Scientist: The target is a HipA N-terminal domain-containing protein from Gammaproteobacteria: MGRKVNVFMFGKLAGTIEEFNDQFAFTYSDNYKGKSVSLSLPIAQKTHLSKELHPYFTGLIPEGWLKKRFSEIQKIDERDTFGLLSANGADLLGAITVLPYVREHDSAKQVINT

The starting design is a 77-residue minibinder: NSSKEENQKIAKKIEKRIQLLRKEAKKLFKELEEEAEKSGSLNDEAFEKVYEKRLEIIQIFKQPIYILEKLQQEFMP

Here is the predicted structure of the unmutated complex.
């Protein structure tokens, strides 16, 4: 059983990132009406598999000293980029927000009061 | 189709601007971290100060990046 999170773009559910065994999958939601979240994640491809967390998402996490401090405080290995993204996903630069996984029908509640 | 090619060129141009802003923010984060390291300690007080200044930088860059991403969506595939 792997970890999973909801990915919102402009406050609307865009898809999920799921960790399983030795890879990660970003999957666009069937009900997502927007465009590609990134030029490196074209919406024409519903699921994007990668051995590591996709570089687009990795680029959103804190780096350097703060990454180390968050790792210490949150008890998350510095190399666990998915874990760091999940724990810090509410305050990212830009249109992307990462929040704990809930079923799509329930996901609107995650962003309503932001 | 040539209009789709034109849109993709515009989206890539906006992407370069977005990445420049992200790079500038990361440069400021790195400078902030370097000043904290000169103090020789990563104690809780130093962390709290660095974290608060990081949030200030985030607030400066959040809106410009968000606006460019919104604009970019009009040209994305």

How does it sit?

Colleague: It lays two helices across the target. One end covers the target's helical patch of Trp65, Leu66, Arg69 and Phe70. The middle rests on the target's Leu93 to Ala95 loop, beside Phe10, and the binder's tail follows the target's Lys35 to Leu39 loop. All structures and binding outcomes here are computed predictions, with no measured affinities behind them. Each mutant is compared with the template, the best design so far.

Scientist: Binder Ala11, in the first helix, only grazes the target's Leu39. What does Ala11Lys do?

Colleague: That mutant is expected to be a much weaker binder, and it has no reliable pose. A long, charged side chain may be awkward here, though so slight a contact hardly explains the loss.

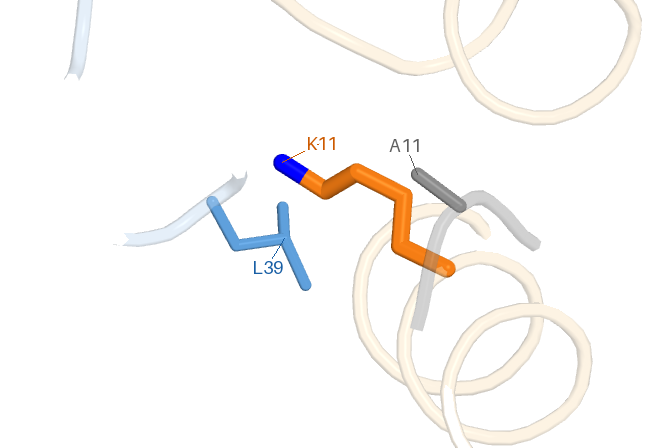
Ala11Lys near target Leu39, with the old side chain gray, the new one orange and the target blue. Only one of the repeated predictions is pictured each time, with dashes for its possible hydrogen bonds; some don't hold up in repeat predictions, and the text doesn't count them.

Scientist: In the second helix, binder Ile65 rests against the target's Leu93 and Gly94. What about Ile65Thr?

Colleague: Predicted binding is far weaker, with no dependable placement. Threonine is smaller and more polar, so it probably gives up the hydrophobic cover this loop needs.

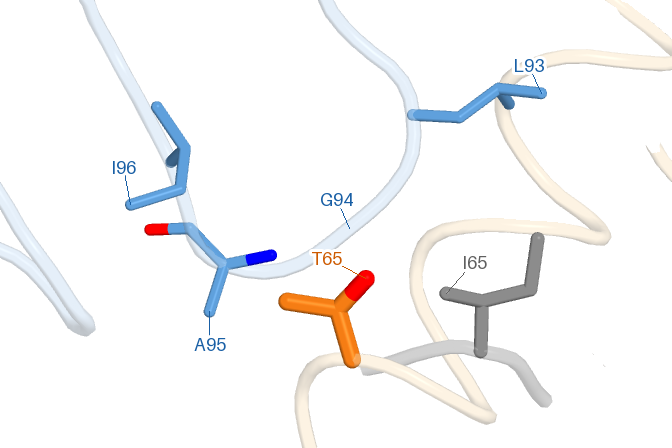
Ile65Thr laid onto the template's pose, beside target Leu93, Gly94 and Ala95.

Scientist: And Lys12Arg, where the binder's lysine just brushes the target's Leu39?

Colleague: Expected binding is about the same, so the template stays. Arginine lies more fully against Leu39, but this peripheral contact apparently adds little.

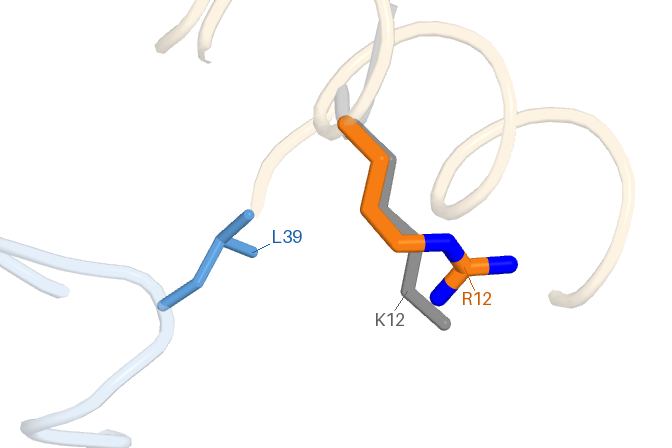
Lys12Arg beside target Leu39.

Scientist: Binder Glu69 touches the target's Phe10, Gly94 and Ala95, and hydrogen-bonds to the Ala95 backbone. How does Glu69Gln fare?

Colleague: It is expected to be a stronger binder and becomes the template. Glutamine keeps the Phe10 and Ala95 contacts, including the backbone bond, and adds a hydrogen bond to target Tyr56. Binder Lys62 also bonds to the target's Leu92 backbone. A neutral amide can both donate and accept hydrogen bonds, and is probably easier to bury here than a charge.

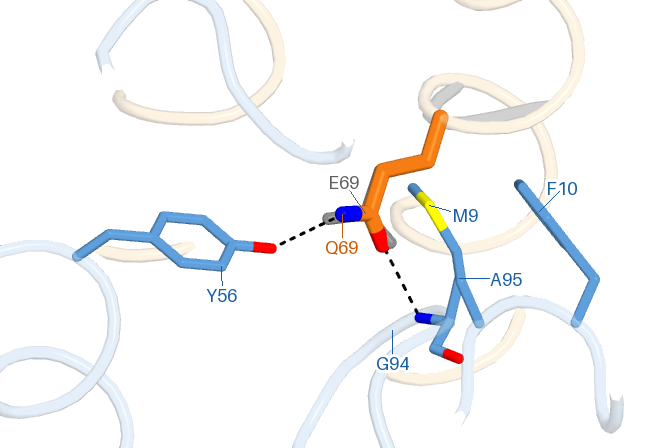
Glu69Gln among target Phe10, Tyr56, Gly94 and Ala95.

Scientist: Suppose Ala25Lys, Glu33His, Ile65Ser and Met76Thr come together. Binder Ala25 skims target Leu93, Glu33 touches Trp65 and bonds to its backbone, Ile65 covers Leu93 and Gly94, and Met76 lies along the Lys35 loop.

Colleague: The prediction is a much weaker binder with no settled pose. Ile65Ser is a suspect, since it resembles the earlier threonine, but no single substitution can be assigned the blame.

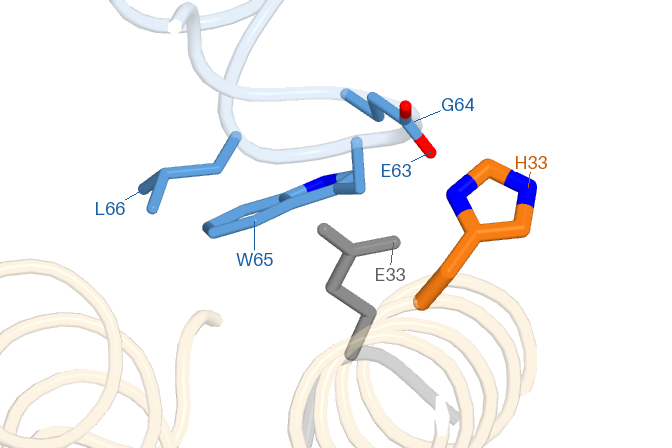
Glu33His laid onto the template's pose, near target Glu63, Trp65 and Leu66.

Scientist: Binder Lys70 leans on the target's Phe10. What happens with Lys70Phe?

Colleague: This is expected to bind far more weakly, and no convincing pose emerges. Neighbouring aromatic rings often pack well, so the contacts leave the result unexplained.

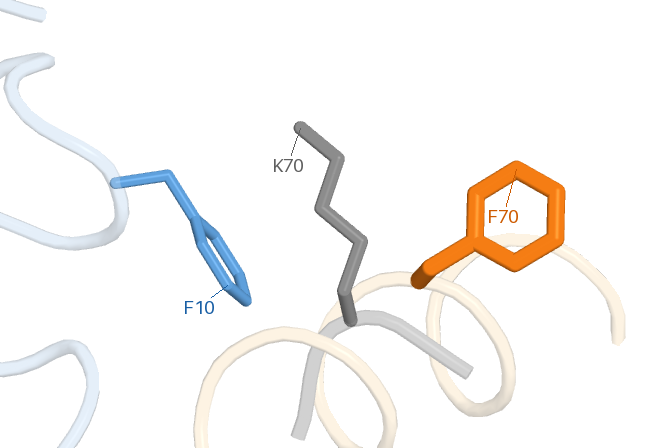
Lys70Phe laid onto the template's pose, beside target Phe10.

Scientist: In the binder's tail, Met76 contacts target Lys35, Ser36, Ser38 and Leu39, and its backbone bonds to Lys35. What does Met76Gln change?

Colleague: It gives a weaker predicted binder. Glutamine still touches Lys35 and Leu39 and hydrogen-bonds to Ser36, but it loses Ser38, and binder Pro77 loses its backbone-to-backbone bond with Ser36. The new polar bonds seem a poor trade for methionine's flexible, nonpolar fit.

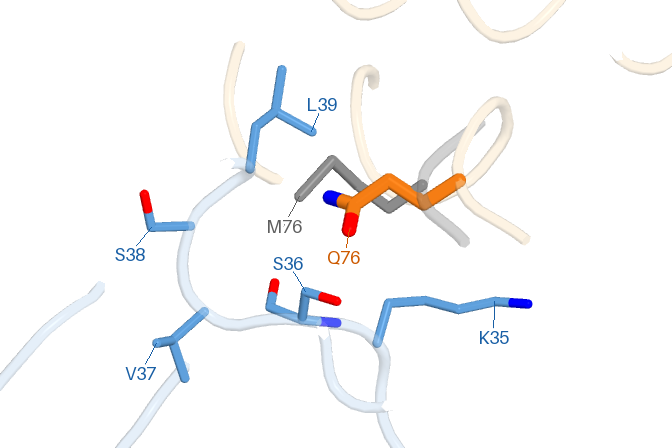
Met76Gln along the target's Lys35 to Leu39 loop.

Scientist: Binder Glu33, in the first helix, touches the target's Trp65 and bonds to its backbone. What about Glu33Gly alone?

Colleague: We get a new template, expected to be a stronger binder. Glycine scarcely meets Trp65, and binder Asp44 loses its salt bridge to target Arg69. However, binder Phe29 now reaches Leu66, Ala36 reaches Trp65, and Arg54 reaches Phe70. Removing the side chain may let the helices settle against this hydrophobic patch, outweighing glycine's usual cost to a helix.

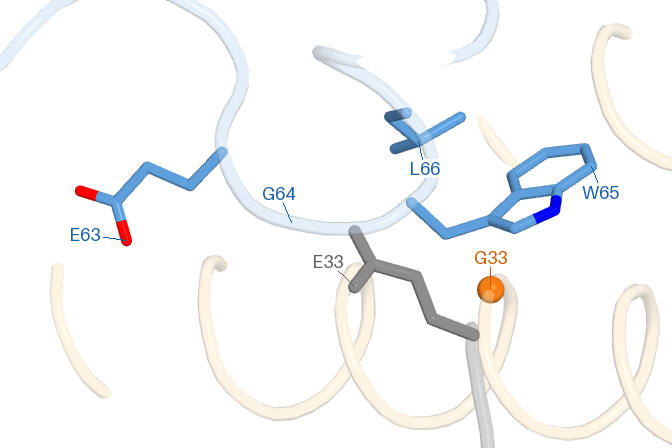
Glu33Gly near target Glu63, Trp65 and Leu66.

Scientist: Binder Tyr51, in the second helix, sits against the target's Phe70. How does Tyr51Gln do?

Colleague: A much weaker binder is expected. Glutamine still touches Phe70, but the pose shifts: binder Lys26 leaves target Glu63, Phe29 leaves Leu66, and Glu15 moves from Leu39 to Phe10 and Lys35. The ring may help hold this template in register.

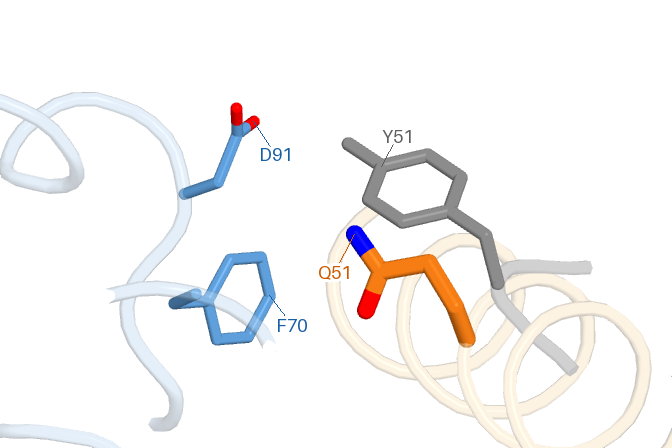
Tyr51Gln with target Phe70 and Asp91.

Scientist: And Phe29Ile, where the binder's ring contacts the target's Leu66?

Colleague: Predicted binding is weaker. Isoleucine touches target Trp65 instead and bonds to it through its own backbone, while binder Ala36 loses Trp65 and Phe61 loses Leu93. The Asp44 salt bridge returns without making up the difference. The shorter, branched side chain probably fills the space by Leu66 less well.

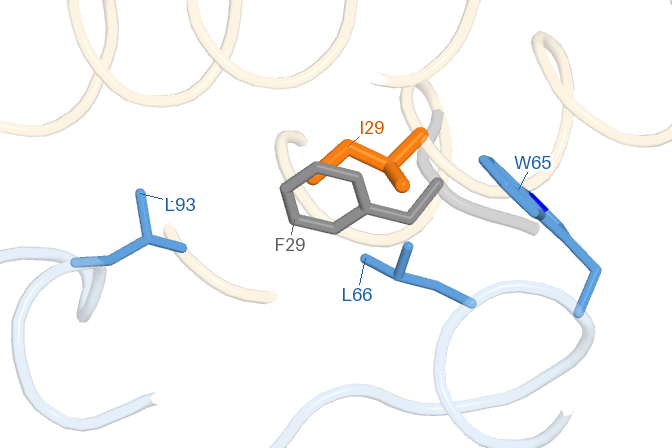
Phe29Ile near target Trp65, Leu66 and Leu93.

Scientist: Take Ser2Leu, Lys30Arg, Tyr51Gln and Tyr66Trp together. Binder Ser2 and Lys30 have no lasting target contact, Tyr51 meets Phe70, and Tyr66 covers Phe10, Gly94 and Ala95.

Colleague: This mutant is expected to be a stronger binder, and all four substitutions pass into the template. Leu2 and Arg30 stay clear of the target, Gln51 and Trp66 keep their predecessors' partners, and binder Ile58 gains target Asp91. Tryptophan's broader ring may cover the Phe10 patch better, but nothing isolates its effect. Tyr51Gln was harmful alone, so its effect evidently depends on the accompanying substitutions.

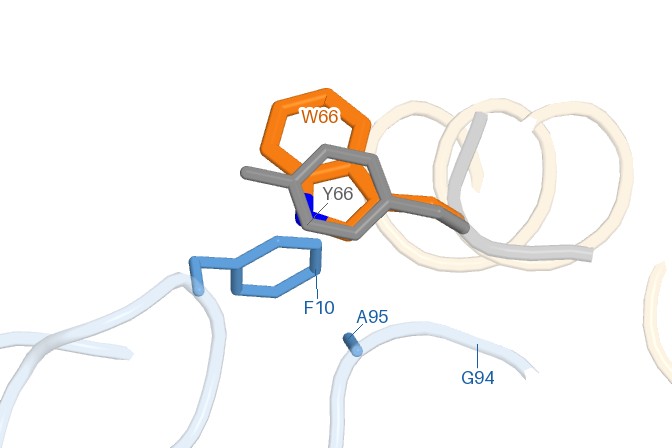
Tyr66Trp against target Phe10, Gly94 and Ala95.

Scientist: Binder Arg22, in the first helix, hydrogen-bonds to the backbone of target Leu93. What follows from Arg22Phe?

Colleague: Expected binding falls sharply, and the mutant cannot be placed reliably. A phenyl ring cannot donate that hydrogen bond, so an anchor to the loop is probably lost.

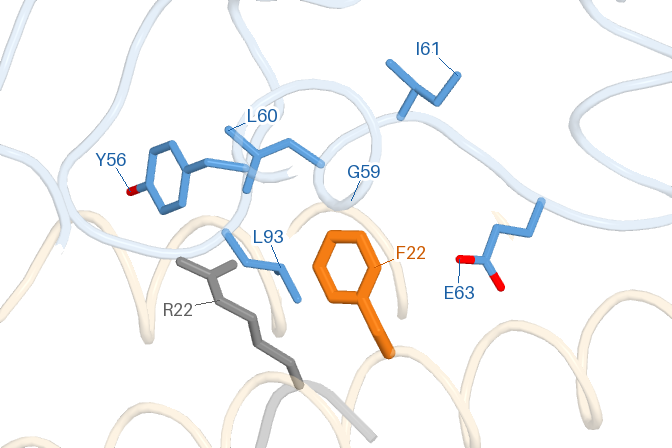
Arg22Phe laid onto the template's pose, near target Tyr56, Gly59, Glu63 and Leu93.

Scientist: What about Glu15Asp, Phe29Lys, Lys62Asp and Gln73Arg? Binder Glu15 touches target Leu39, Phe29 touches Leu66, and Lys62 bonds to the Leu92 and Gly94 backbones. Gln73 contacts Met9, Phe10 and Lys35, and bonds to the Lys35 and Ser36 backbones.

Colleague: Together they make a much weaker predicted binder. Asp15 and Lys29 keep the same partners, but Asp62 bonds only to Gly94, and Arg73 loses Met9 and its backbone bonds. Binder Gln69 also loses target Tyr56 and Phe10. The eroded hydrogen-bond network is a plausible cause, though the substitutions cannot be separated.

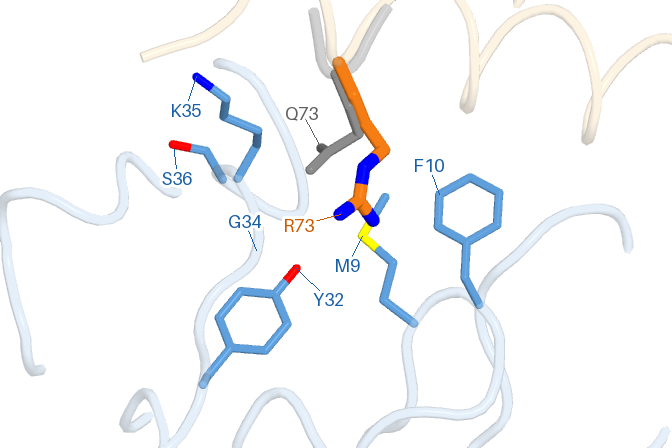
Gln73Arg among target Met9, Phe10, Lys35 and Ser36.

Scientist: Consider Glu15Arg, Arg22Val, Trp66Tyr and Pro77Ala. Binder Glu15 meets target Leu39, Arg22 bonds to Leu93, Trp66 covers Phe10, Gly94 and Ala95, and Pro77 bonds through its backbone to Ser36.

Colleague: That combination is expected to be a far weaker binder, without a trustworthy pose. Valine, like phenylalanine, cannot replace Arg22's hydrogen bond, which could be enough. The result therefore says little about tyrosine versus tryptophan at position 66.

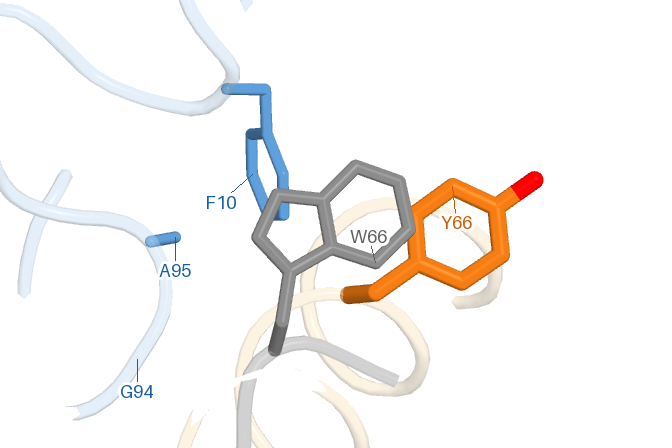
Trp66Tyr laid onto the template's pose, by target Phe10, Gly94 and Ala95.

Scientist: Binder Glu24, in the first helix, makes no consistent target contact. Does Glu24Ile matter?

Colleague: Predicted binding is essentially unchanged, and the template stays. Isoleucine is also out of the target's reach, which probably explains the tolerance, although binder Phe61 loses its contact with Leu93.

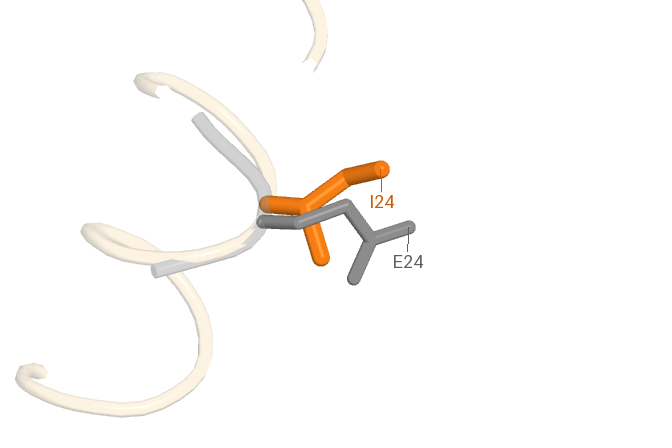
Glu24Ile, with no target residue close enough to be drawn.

Scientist: How about Gly33Phe, Gln69Leu, Lys70Val and Gln73Glu? Binder Gly33 grazes target Trp65, Gln69 bonds to Tyr56 and Ala95, Lys70 touches Phe10, and Gln73 bonds to Lys35 and Ser36.

Colleague: A much weaker binder is predicted, with no credible pose. Phenylalanine may crowd Trp65, leucine cannot make Gln69's hydrogen bonds, and glutamate cannot donate as Gln73 does. Any of the substitutions could contribute.

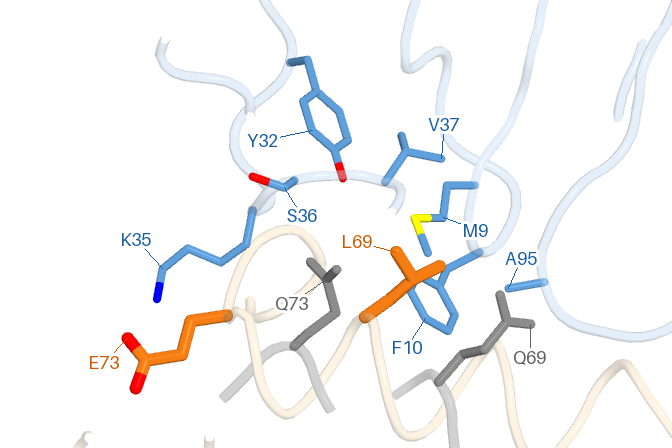
Gln69Leu and Gln73Glu laid onto the template's pose, near target Phe10, Lys35, Ser36 and Ala95.

Scientist: What does Lys70Tyr do to the binder lysine's contact with target Phe10?

Colleague: The mutant is expected to bind about as well, so the template keeps lysine. Tyrosine also rests on Phe10, showing that a ring can fit here. Its difference from phenylalanine could reflect the hydroxyl or the changed template, which now has Trp66 nearby.

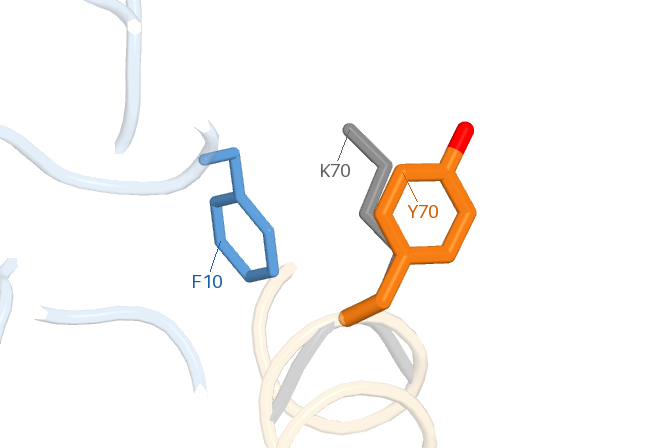
Lys70Tyr beside target Phe10.

Scientist: And Met76Thr alone, where the binder's methionine spans target Lys35, Ser36, Ser38 and Leu39?

Colleague: It is expected to be a weaker binder. Threonine keeps the contact and backbone bond with Lys35 but loses the other partners, and binder Gln73 loses target Met9. Together with the glutamine result, this suggests that the loop prefers both length and nonpolar character.

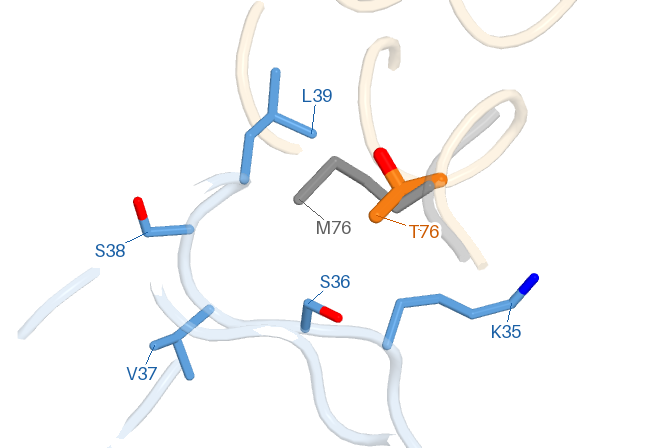
Met76Thr along the target's Lys35 to Leu39 loop.

Scientist: Which design comes out best overall?

Colleague: The template carrying Ser2Leu, Lys30Arg, Glu33Gly, Tyr51Gln, Tyr66Trp and Glu69Gln. It is expected to be a much stronger binder than the start, and its interface is modelled with confidence: NLSKEENQKIAKKIEKRIQLLRKEAKKLFRELGEEAEKSGSLNDEAFEKVQEKRLEIIQIFKQPIWILQKLQQEFMP

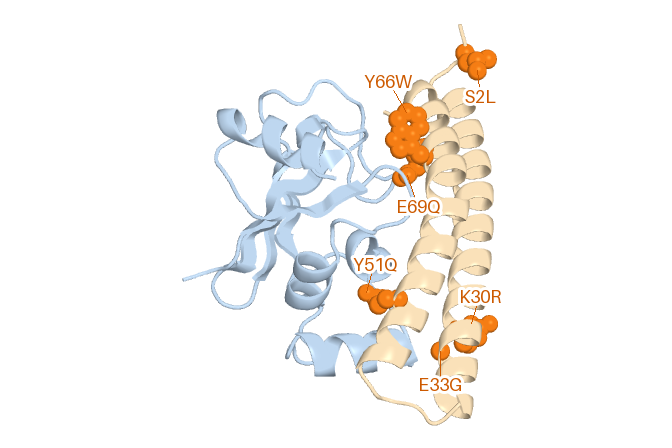
The final complex, with the target pale blue, the binder pale orange and side chains that differ from the start as orange spheres.

Scientist: So what does this target want from a binder?

Colleague: The predictions favor hydrophobic cover and well-placed hydrogen bonds around the target's Leu93 to Ala95 loop. On the binder, that means nonpolar Ile65, an aromatic residue at 66, neutral Gln69 reaching target Tyr56, and long donors such as Arg22 and Lys62 reaching the loop's backbone. At the target's Trp65 and Leu66, they favor binder Phe29, with glycine leaving room at 33. Along the target's Lys35 loop, they favor long, nonpolar Met76 and retain Gln73's backbone bonds.

They argue against small polar residues at binder position 65, nonpolar replacements for Arg22, lysine at 11, and shorter or polar side chains at 76. Binder positions 12 and 24 tolerate the changes tried but gain nothing, while substitutions at 51 and 70 need judging alongside the rest of the design.